# Side-chain replacements in a minibinder against a SocA family protein

The target is a SocA family protein from Ligaoa zhengdingensis, possibly a single domain of it. Its binding site combines aromatic and aliphatic helical surfaces with an acidic patch, a neighbouring loop and the C-terminal tail.

Target sequence: MYSVFDVANWFLQKEEMTNKKLQKLCYYAQAWSYAFNNKKMFDGDFEAWVHGPVNRSLWNALRNYGYDKVESNHFSKSAHNIEDDSILELLEDVWATYGEFSGGQLEALTHREKPWCKARIGLDEYEPSQTLIAPDDMRSYYRSLLVEN

Starting binder, 67 residues: RRFQILVAVYRQFSAEELKELYLSSGGNASLEEIEAIAYVAENRKDEDERRFAEEFLRLALEAYLRR

A model of the two together, with the target as the first chain:
Amino acid sequence: MYSVFDVANWFLQKEEMTNKKLQKLCYYAQAWSYAFNNKKMFDGDFEAWVHGPVNRSLWNALRNYGYDKVESNHFSKSAHNIEDDSILELLEDVWATYGEFSGGQLEALTHREKPWCKARIGLDEYEPSQTLIAPDDMRSYYRSLLVEN
Amino acid sequence: RRFQILVAVYRQFSAEELKELYLSSGGNASLEEIEAIAYVAENRKDEDERRFAEEFLRLALEAYLRR
Repeated sequence: MYSVFDVANWFLQKEEMTNKKLQKLCYYAQAWSYAFNNKKMFDGDFEAWVHGPVNRSLWNALRNYGYDKVESNHFSKSAHNIEDDSILELLEDVWATYGEFSGGQLEALTHREKPWCKARIGLDEYEPSQTLIAPDDMRSYYRSLLVEN
Repeated sequence: RRFQILVAVYRQFSAEELKELYLSSGGNASLEEIEAIAYVAENRKDEDERRFAEEFLRLALEAYLRR
């Protein structure tokens, strides 16, 4: 099973980006894996933070960058290469779809979506939270967005 | 599969937000992105939203063909 760091490293080979953007890309990779493949792509959960979904371990690993772009080689010695063709194809689709957005644009998008919103029920707008975004909510919501053939 | 994801994402934007997305891309939307915008625009129920999205789509397609 891949880790969130393996997936983050894959995205960082596409371009250097902020921690915020990287978090959201990893979130969407996991979300669409649930939607298309009915299973997680990697080990790791996302918490419903004020600024959108965050994997705590990934955030901790990158906290020293602040708002600066994370260097593409940050995980190069620790991350495993992703070699599964089906996972690679999905990652390319996620990158092609979301990779042009800024971290702020991705944050705004997650704020419109049920999985983050449901995890924030009962909280004030700027109230910090570590509530997990339910995998079942991710699978159900993003599957509901699919254009049927 | 990519087209389905693109449509899902773009469906969540207003016509004004789609214009902002195009401008942030520097006018370099891929053909698949242009097709997804067209699909979303065609399926809008609000006539003014559809017209705005269609004008934006025309500009994006012209820029793509210029490449």

All structures, and all gains, losses and neutral effects, are computational estimates rather than measurements. Each mutant is made from the incumbent, the best design so far, and every replacement is in the binder.

## Helices 1 and 2 across the site

The first mutant is I5→L + Q12→M, both in helix 1. I5 rests against target W32, F36 and T97, while Q12 hydrogen-bonds to target E113 and Y141 and has a backbone hydrogen bond to R112. In this mutant, interaction with the target is predicted to be unaffected. L5 adds target D93 and V94, and M12 keeps the backbone bond but trades the other hydrogen bonds for packing against L109 and R112. Gains and losses may cancel, and the starting design remains the incumbent.

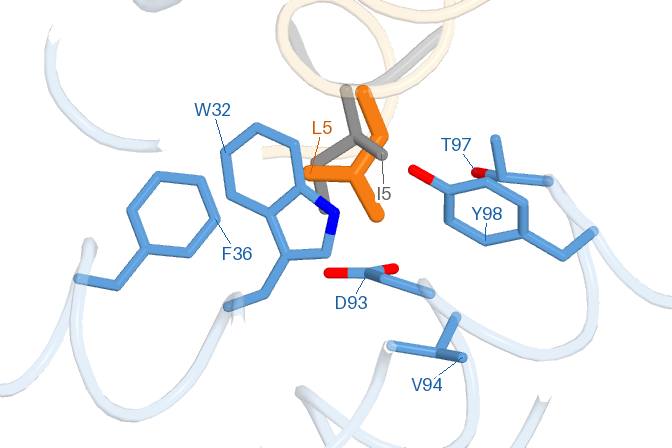
I5→L beside target W32, F36, D93, V94 and T97, with the old side chain gray, the new one orange and target residues blue. Here and below, any dashes link polar atoms that lie close in one sampled model; the text goes by what most predictions agree on, which may be fewer bonds.

L21→Y alters a helix 2 leucine that lies against target E100 and F101. Judged against the incumbent, the modelled hold is neither firmer nor looser. Tyrosine keeps the F101 contact and hydrogen-bonds to E100, a bond that may gain little in competition with water. Leucine stays.

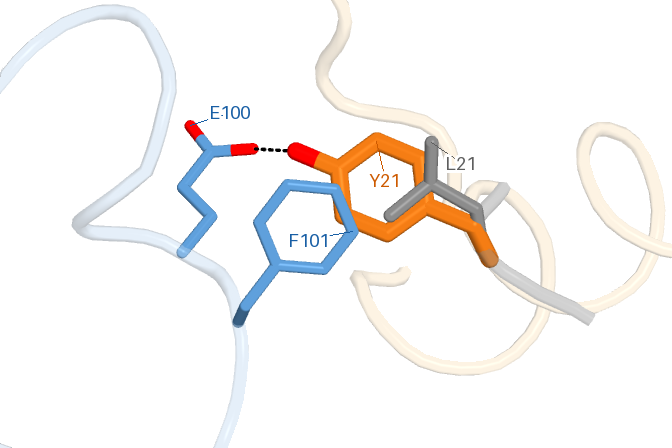
L21→Y with target E100 and F101.

L6→S + Q12→R replaces a helix 1 leucine touching target T97 and the glutamine bonded to target R112, E113 and Y141. Relative to the incumbent, the pair is expected to bind worse, and it is dropped. The mutant cannot be placed reliably on the target, so its contacts are unknown. Lost packing at T97 and a positive charge near R112 are both possible causes.

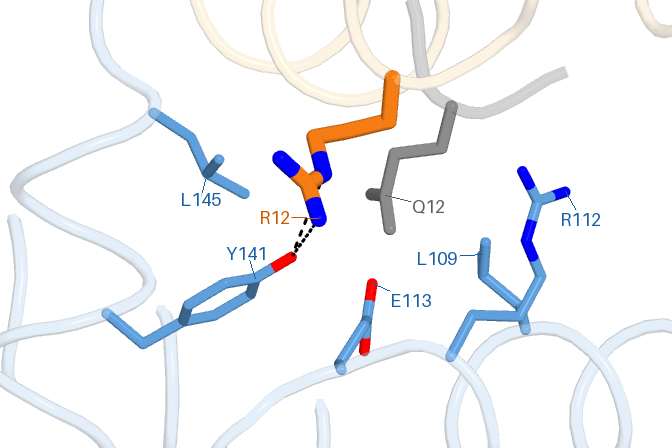
Q12→R with target L109, R112, E113, Y141 and L145.

## The N terminus and the helix 1 face

R1→Q changes the N-terminal loop residue, which contacts target F36, E89 and L90 and forms salt bridges with E89 and D93. The mutant appears, by prediction, to bind more strongly than the incumbent, and takes its place. Q1 gives up the salt bridges, sits against F36, L90 and D93, and hydrogen-bonds to D93. Binder Q4 gains target L146, while Q12 loses its bond to Y141. Exposed salt bridges often contribute little, and a shorter side chain may cost less to immobilize.

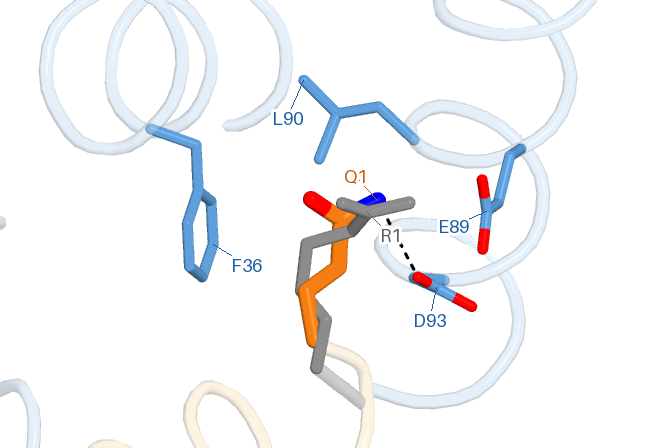
R1→Q with target F36, E89, L90 and D93.

Q1→V + I5→W replaces that glutamine together with the isoleucine now nestled among target W32, F36, T97 and Y98. When the pair is introduced, predicted binding declines sharply, and the incumbent stands. No dependable bound arrangement emerges. Tryptophan may be too bulky for this aromatic pocket, and a valine side chain cannot hydrogen-bond to D93, but the two effects are not separated.

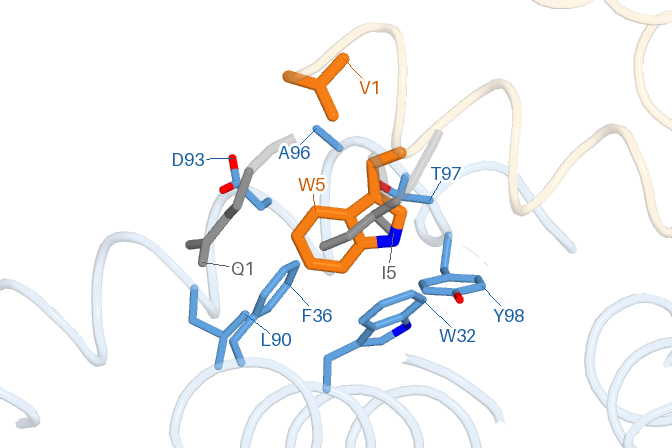
Q1→V + I5→W with target W32, F36, L90, D93, T97 and Y98.

L6→S + F13→T puts small polar residues in place of the leucine on target T97 and a loop phenylalanine on target F101 and L109. Versus the incumbent, the mutant is computed to bind worse and is discarded. S6 only grazes T97, and T13 has no persistent partner. New contacts elsewhere, including binder F3 and Q4 with target V147, apparently fail to offset the lost hydrophobic packing.

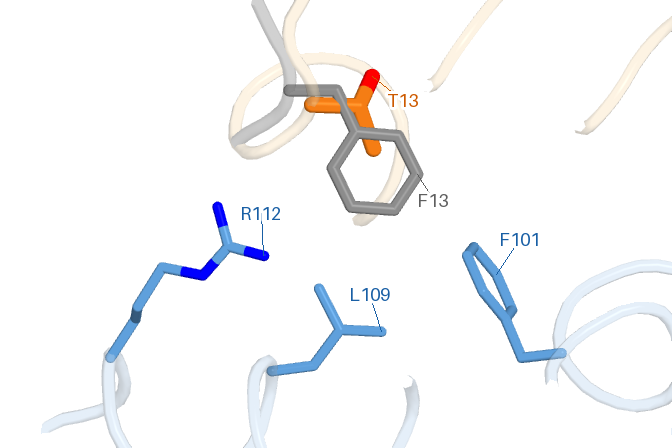
F13→T with target F101, L109 and R112.

L6→F enlarges the side chain that meets target T97. With this replacement, the modelled interaction is essentially unaffected. The ring also reaches target A96, but the extra surface seems to offer little, and leucine is retained.

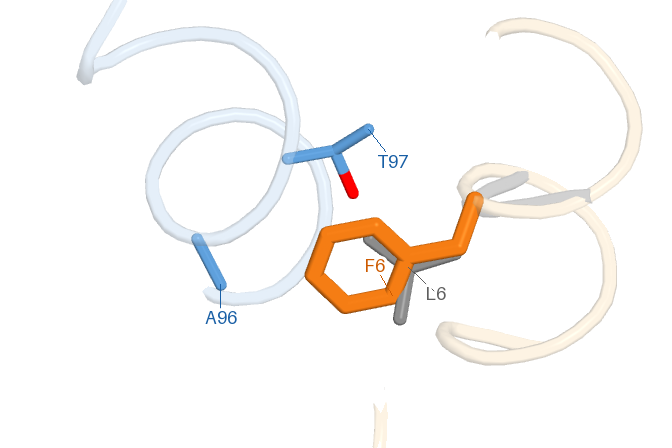
L6→F with target A96 and T97.

Q12→L replaces a glutamine that now touches target L109 and E113, hydrogen-bonds to E113 and has its backbone bond to R112. Judged against the incumbent, the predicted hold is firmer, and L12 is carried forward. Of those contacts only the backbone bond persists. Binder F3 and I5 gain target V147 and D93, respectively, while binder E17 loses its salt bridge to R112. The contacts do not readily explain the gain, although leucine favours helices and is easier to remove from water.

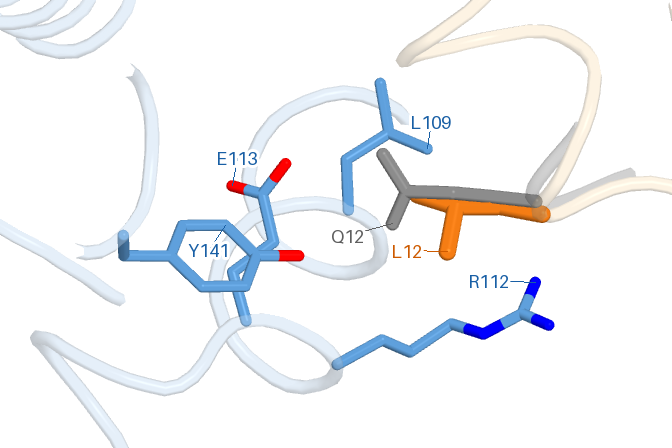
Q12→L with target L109, R112, E113 and Y141.

I5→M + V9→A changes successive turns of helix 1, where I5 touches target W32, F36, D93, T97 and Y98, and V9 touches T97, Y98 and F101. Relative to the incumbent, the pair is predicted to bind worse and is not kept. M5 retains the isoleucine's partners and adds target V94, but A9 merely brushes Y98, F101 and L109. A flexible side chain beside a shortened one may pack less securely.

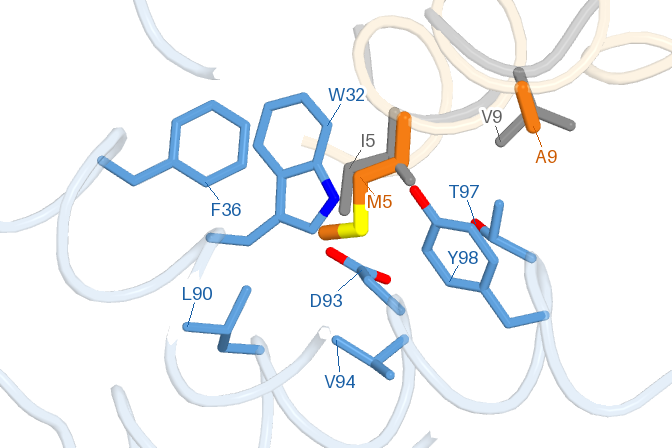
I5→M + V9→A with target W32, F36, D93, V94, T97 and Y98.

V9→A alone trims the valine that meets target T97, Y98 and F101. In the calculation, this mutant seems to bind about as strongly as the incumbent, which stays. Alanine still contacts Y98. The extra bulk of valine thus looks dispensable, which points to methionine, or the combination, as the cause of the preceding loss.

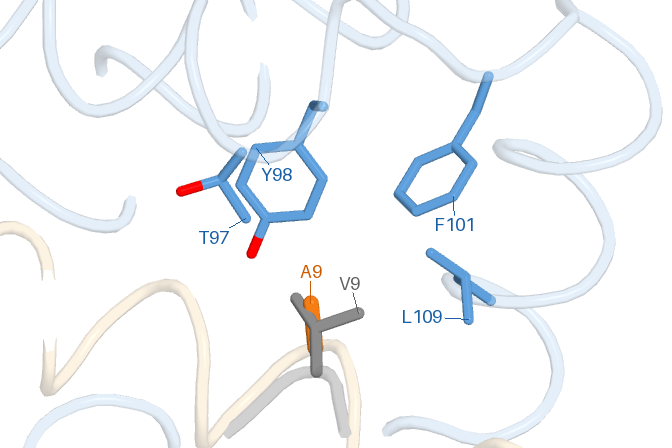
V9→A with target T97, Y98, F101 and L109.

## Around target T97 and the E100 loop

V9→A + F13→L combines that trimming with replacement of the phenylalanine on target F101 and L109. When both are introduced, computed binding improves, and both are adopted. A9 rests on Y98 and L13 on F101, while binder L12 gains L109, as it does with V9→A alone. Since that single replacement is neutral, F13→L probably makes the difference, perhaps by fitting more easily beside F101. Whether it needs A9 is untested.

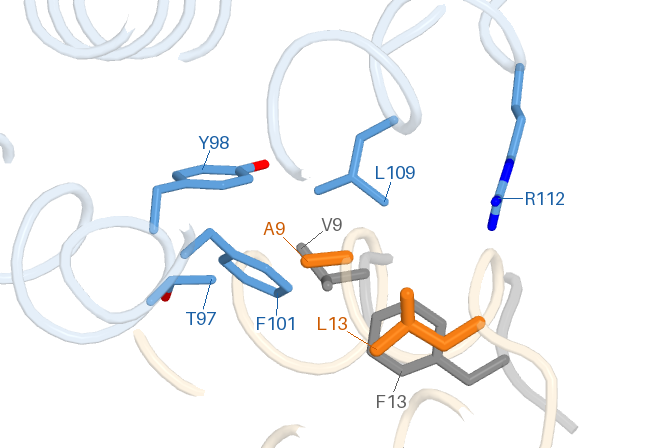
V9→A + F13→L with target T97, Y98, F101, L109 and R112.

S24→Q + S25→N lengthens two helix 2 residues, of which S24 has no lasting target contact and S25 just reaches target E100. Versus the incumbent, the pair is predicted to bind better and is carried forward. Both new residues hydrogen-bond to the E100 backbone. Q24 also bonds to target Q105, and N25 lies against E100. The longer amides plausibly span a gap that serine cannot, though their separate contributions are unknown.

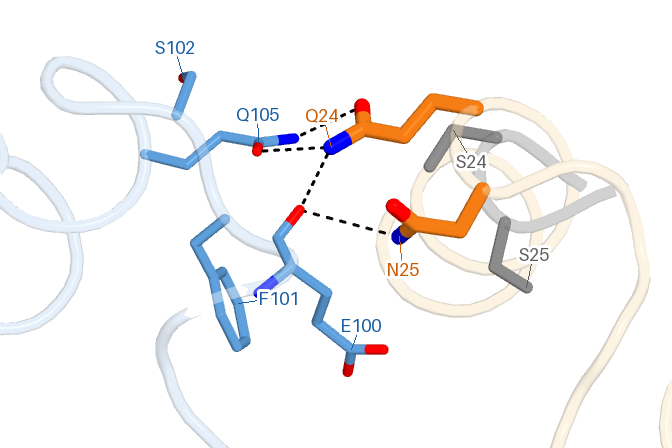
S24→Q + S25→N with target E100, F101, S102 and Q105.

L6→F returns in this new background, where leucine still touches target T97. Interaction with the target is now predicted to be disfavoured, so leucine stays. F6 again covers A96 and T97, but binder N25 exchanges its bond to the target E100 backbone for one to the side chain. The previously neutral ring may disturb a helix 2 contact that was absent before.

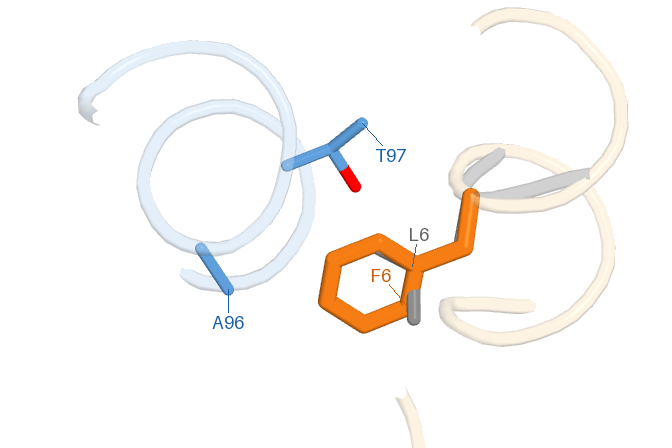
L6→F beside target A96 and T97.

## Helices 3 and 4 and the helix 1 contacts

L6→F + E32→D pairs the same replacement over target T97 with shortening of a helix 3 glutamate that has no stable target contact. Judged against the incumbent, the modelled hold is looser, and neither replacement is kept. F6 meets A96 and T97, D32 finds no partner, and binder N25 loses both its packing and its backbone bond with target E100. The phenylalanine alone could account for the decline.

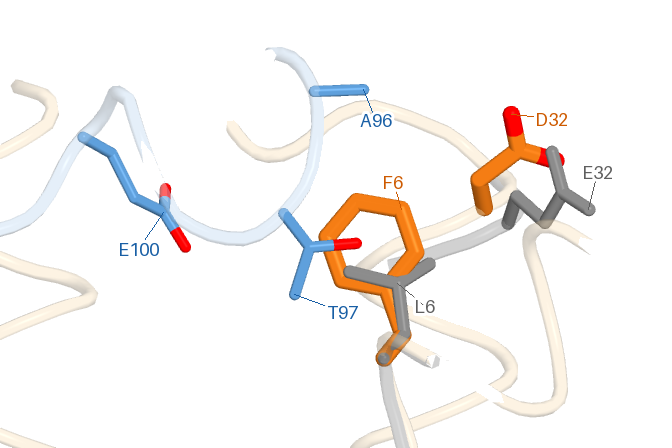
L6→F + E32→D with target A96, T97 and E100.

E35→A removes another helix 3 carboxylate with no regular target partner. Relative to the incumbent, the mutant is expected to bind about the same and is not adopted. Alanine also stays clear of the target, suggesting that this charge matters little.

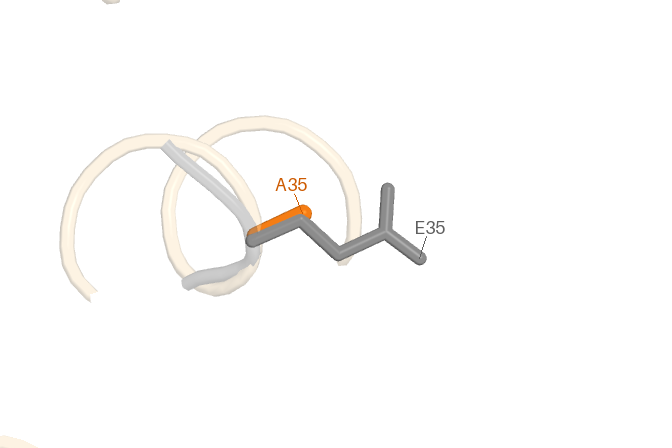
E35→A, with no target residue near enough to be drawn.

I5→M + L6→F replaces the isoleucine among target W32, F36, D93, T97 and Y98 and the leucine on T97. By prediction, the mutant binds less strongly than the incumbent, which is retained. M5 adds target V94 and F6 adds A96, yet binder Q1 loses packing with D93, Q4 loses F36, and N25 again leaves the E100 backbone. Extra local contact may come at the expense of the wider fit.

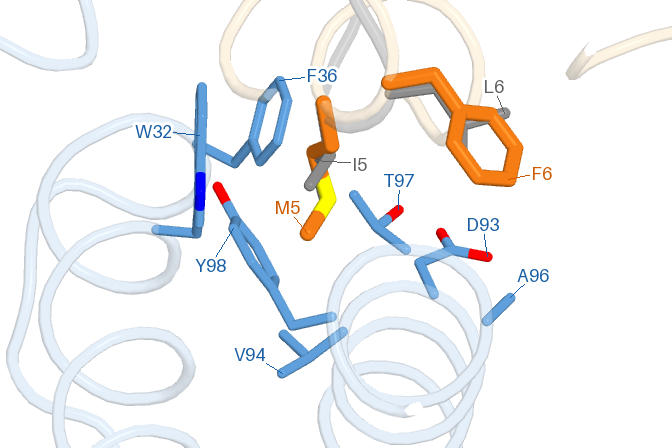
I5→M + L6→F with target W32, F36, V94, A96, T97 and Y98.

E47→P + F56→L changes two helix 4 residues, neither in sustained contact with the target. When the pair is introduced, predicted binding improves, and the mutant becomes the incumbent. Neither new residue engages the target, so contacts do not explain the result. An effect on the binder's own fold is possible.

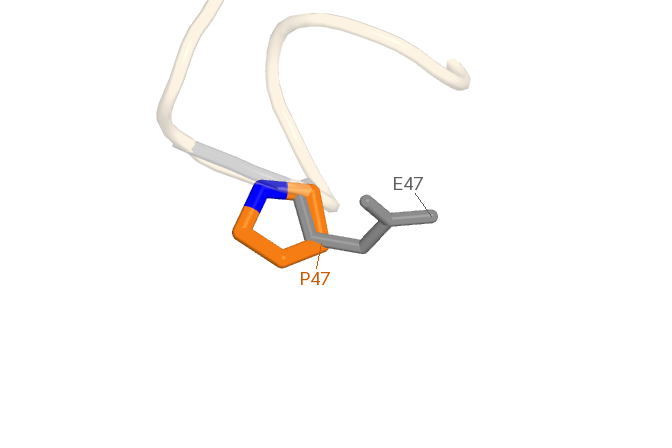
E47→P, with no target residue close enough to appear.

F3→H replaces a helix 1 ring that lies against V147 and N149 of the target's tail. Versus the incumbent, the mutant is computed to bind about equally well, and F3 stays. H3 makes no consistent contact, binder Q4 loses packing with V147, and binder R11 loses its bond to the target L145 backbone. These particular tail contacts may therefore contribute little.

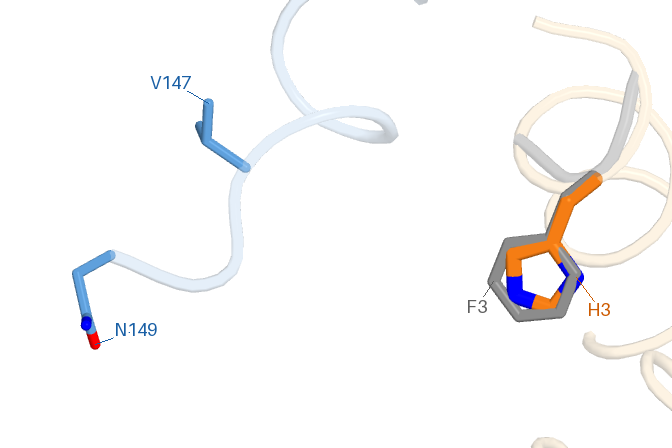
F3→H with target V147 and N149.

## The interface as a whole

The best design carries R1→Q + V9→A + Q12→L + F13→L + S24→Q + S25→N + E47→P + F56→L and is predicted to bind far better than the starting design.

Final sequence: QRFQILVAAYRLLSAEELKELYLQNGGNASLEEIEAIAYVAENRKDPDERRFAEELLRLALEAYLRR

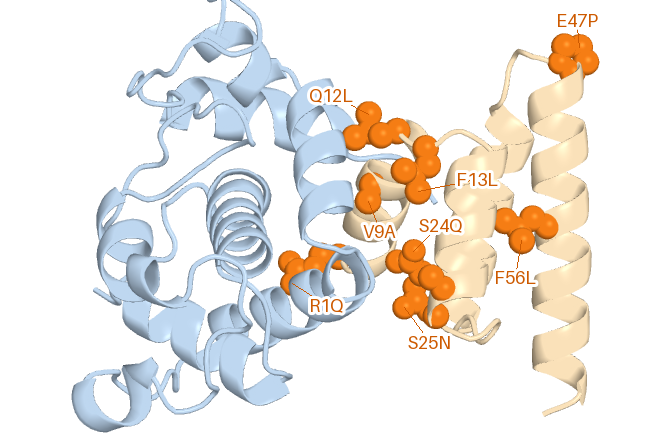
The final complex, with the target pale blue, the binder pale orange and side chains that differ from the start as orange spheres.

The predictions favour a binder helix that presents compact hydrophobic side chains to the target's aromatic surface. Binder I5 sits among target W32, F36, T97 and Y98, with L6 on T97 and alanine or valine at position 9 on Y98. Leucine is favoured at position 12, near target L109 and R112, and, alongside A9, at position 13 on F101. At the acidic edges, the preference is for neutral amides: Q1 for target D93, and Q24 with N25 for the E100 backbone and Q105. Away from the interface, binder P47 and L56 are favoured as a pair.

The predictions argue against phenylalanine at position 6 once the helix 2 amides are present. Tryptophan or methionine at 5, valine at 1, serine at 6, arginine at 12 and threonine at 13 also warrant caution, although each appears only in double mutants. A replacement that adds contacts is not necessarily favoured, particularly if it disturbs the hydrogen bonds to the target's E100 backbone.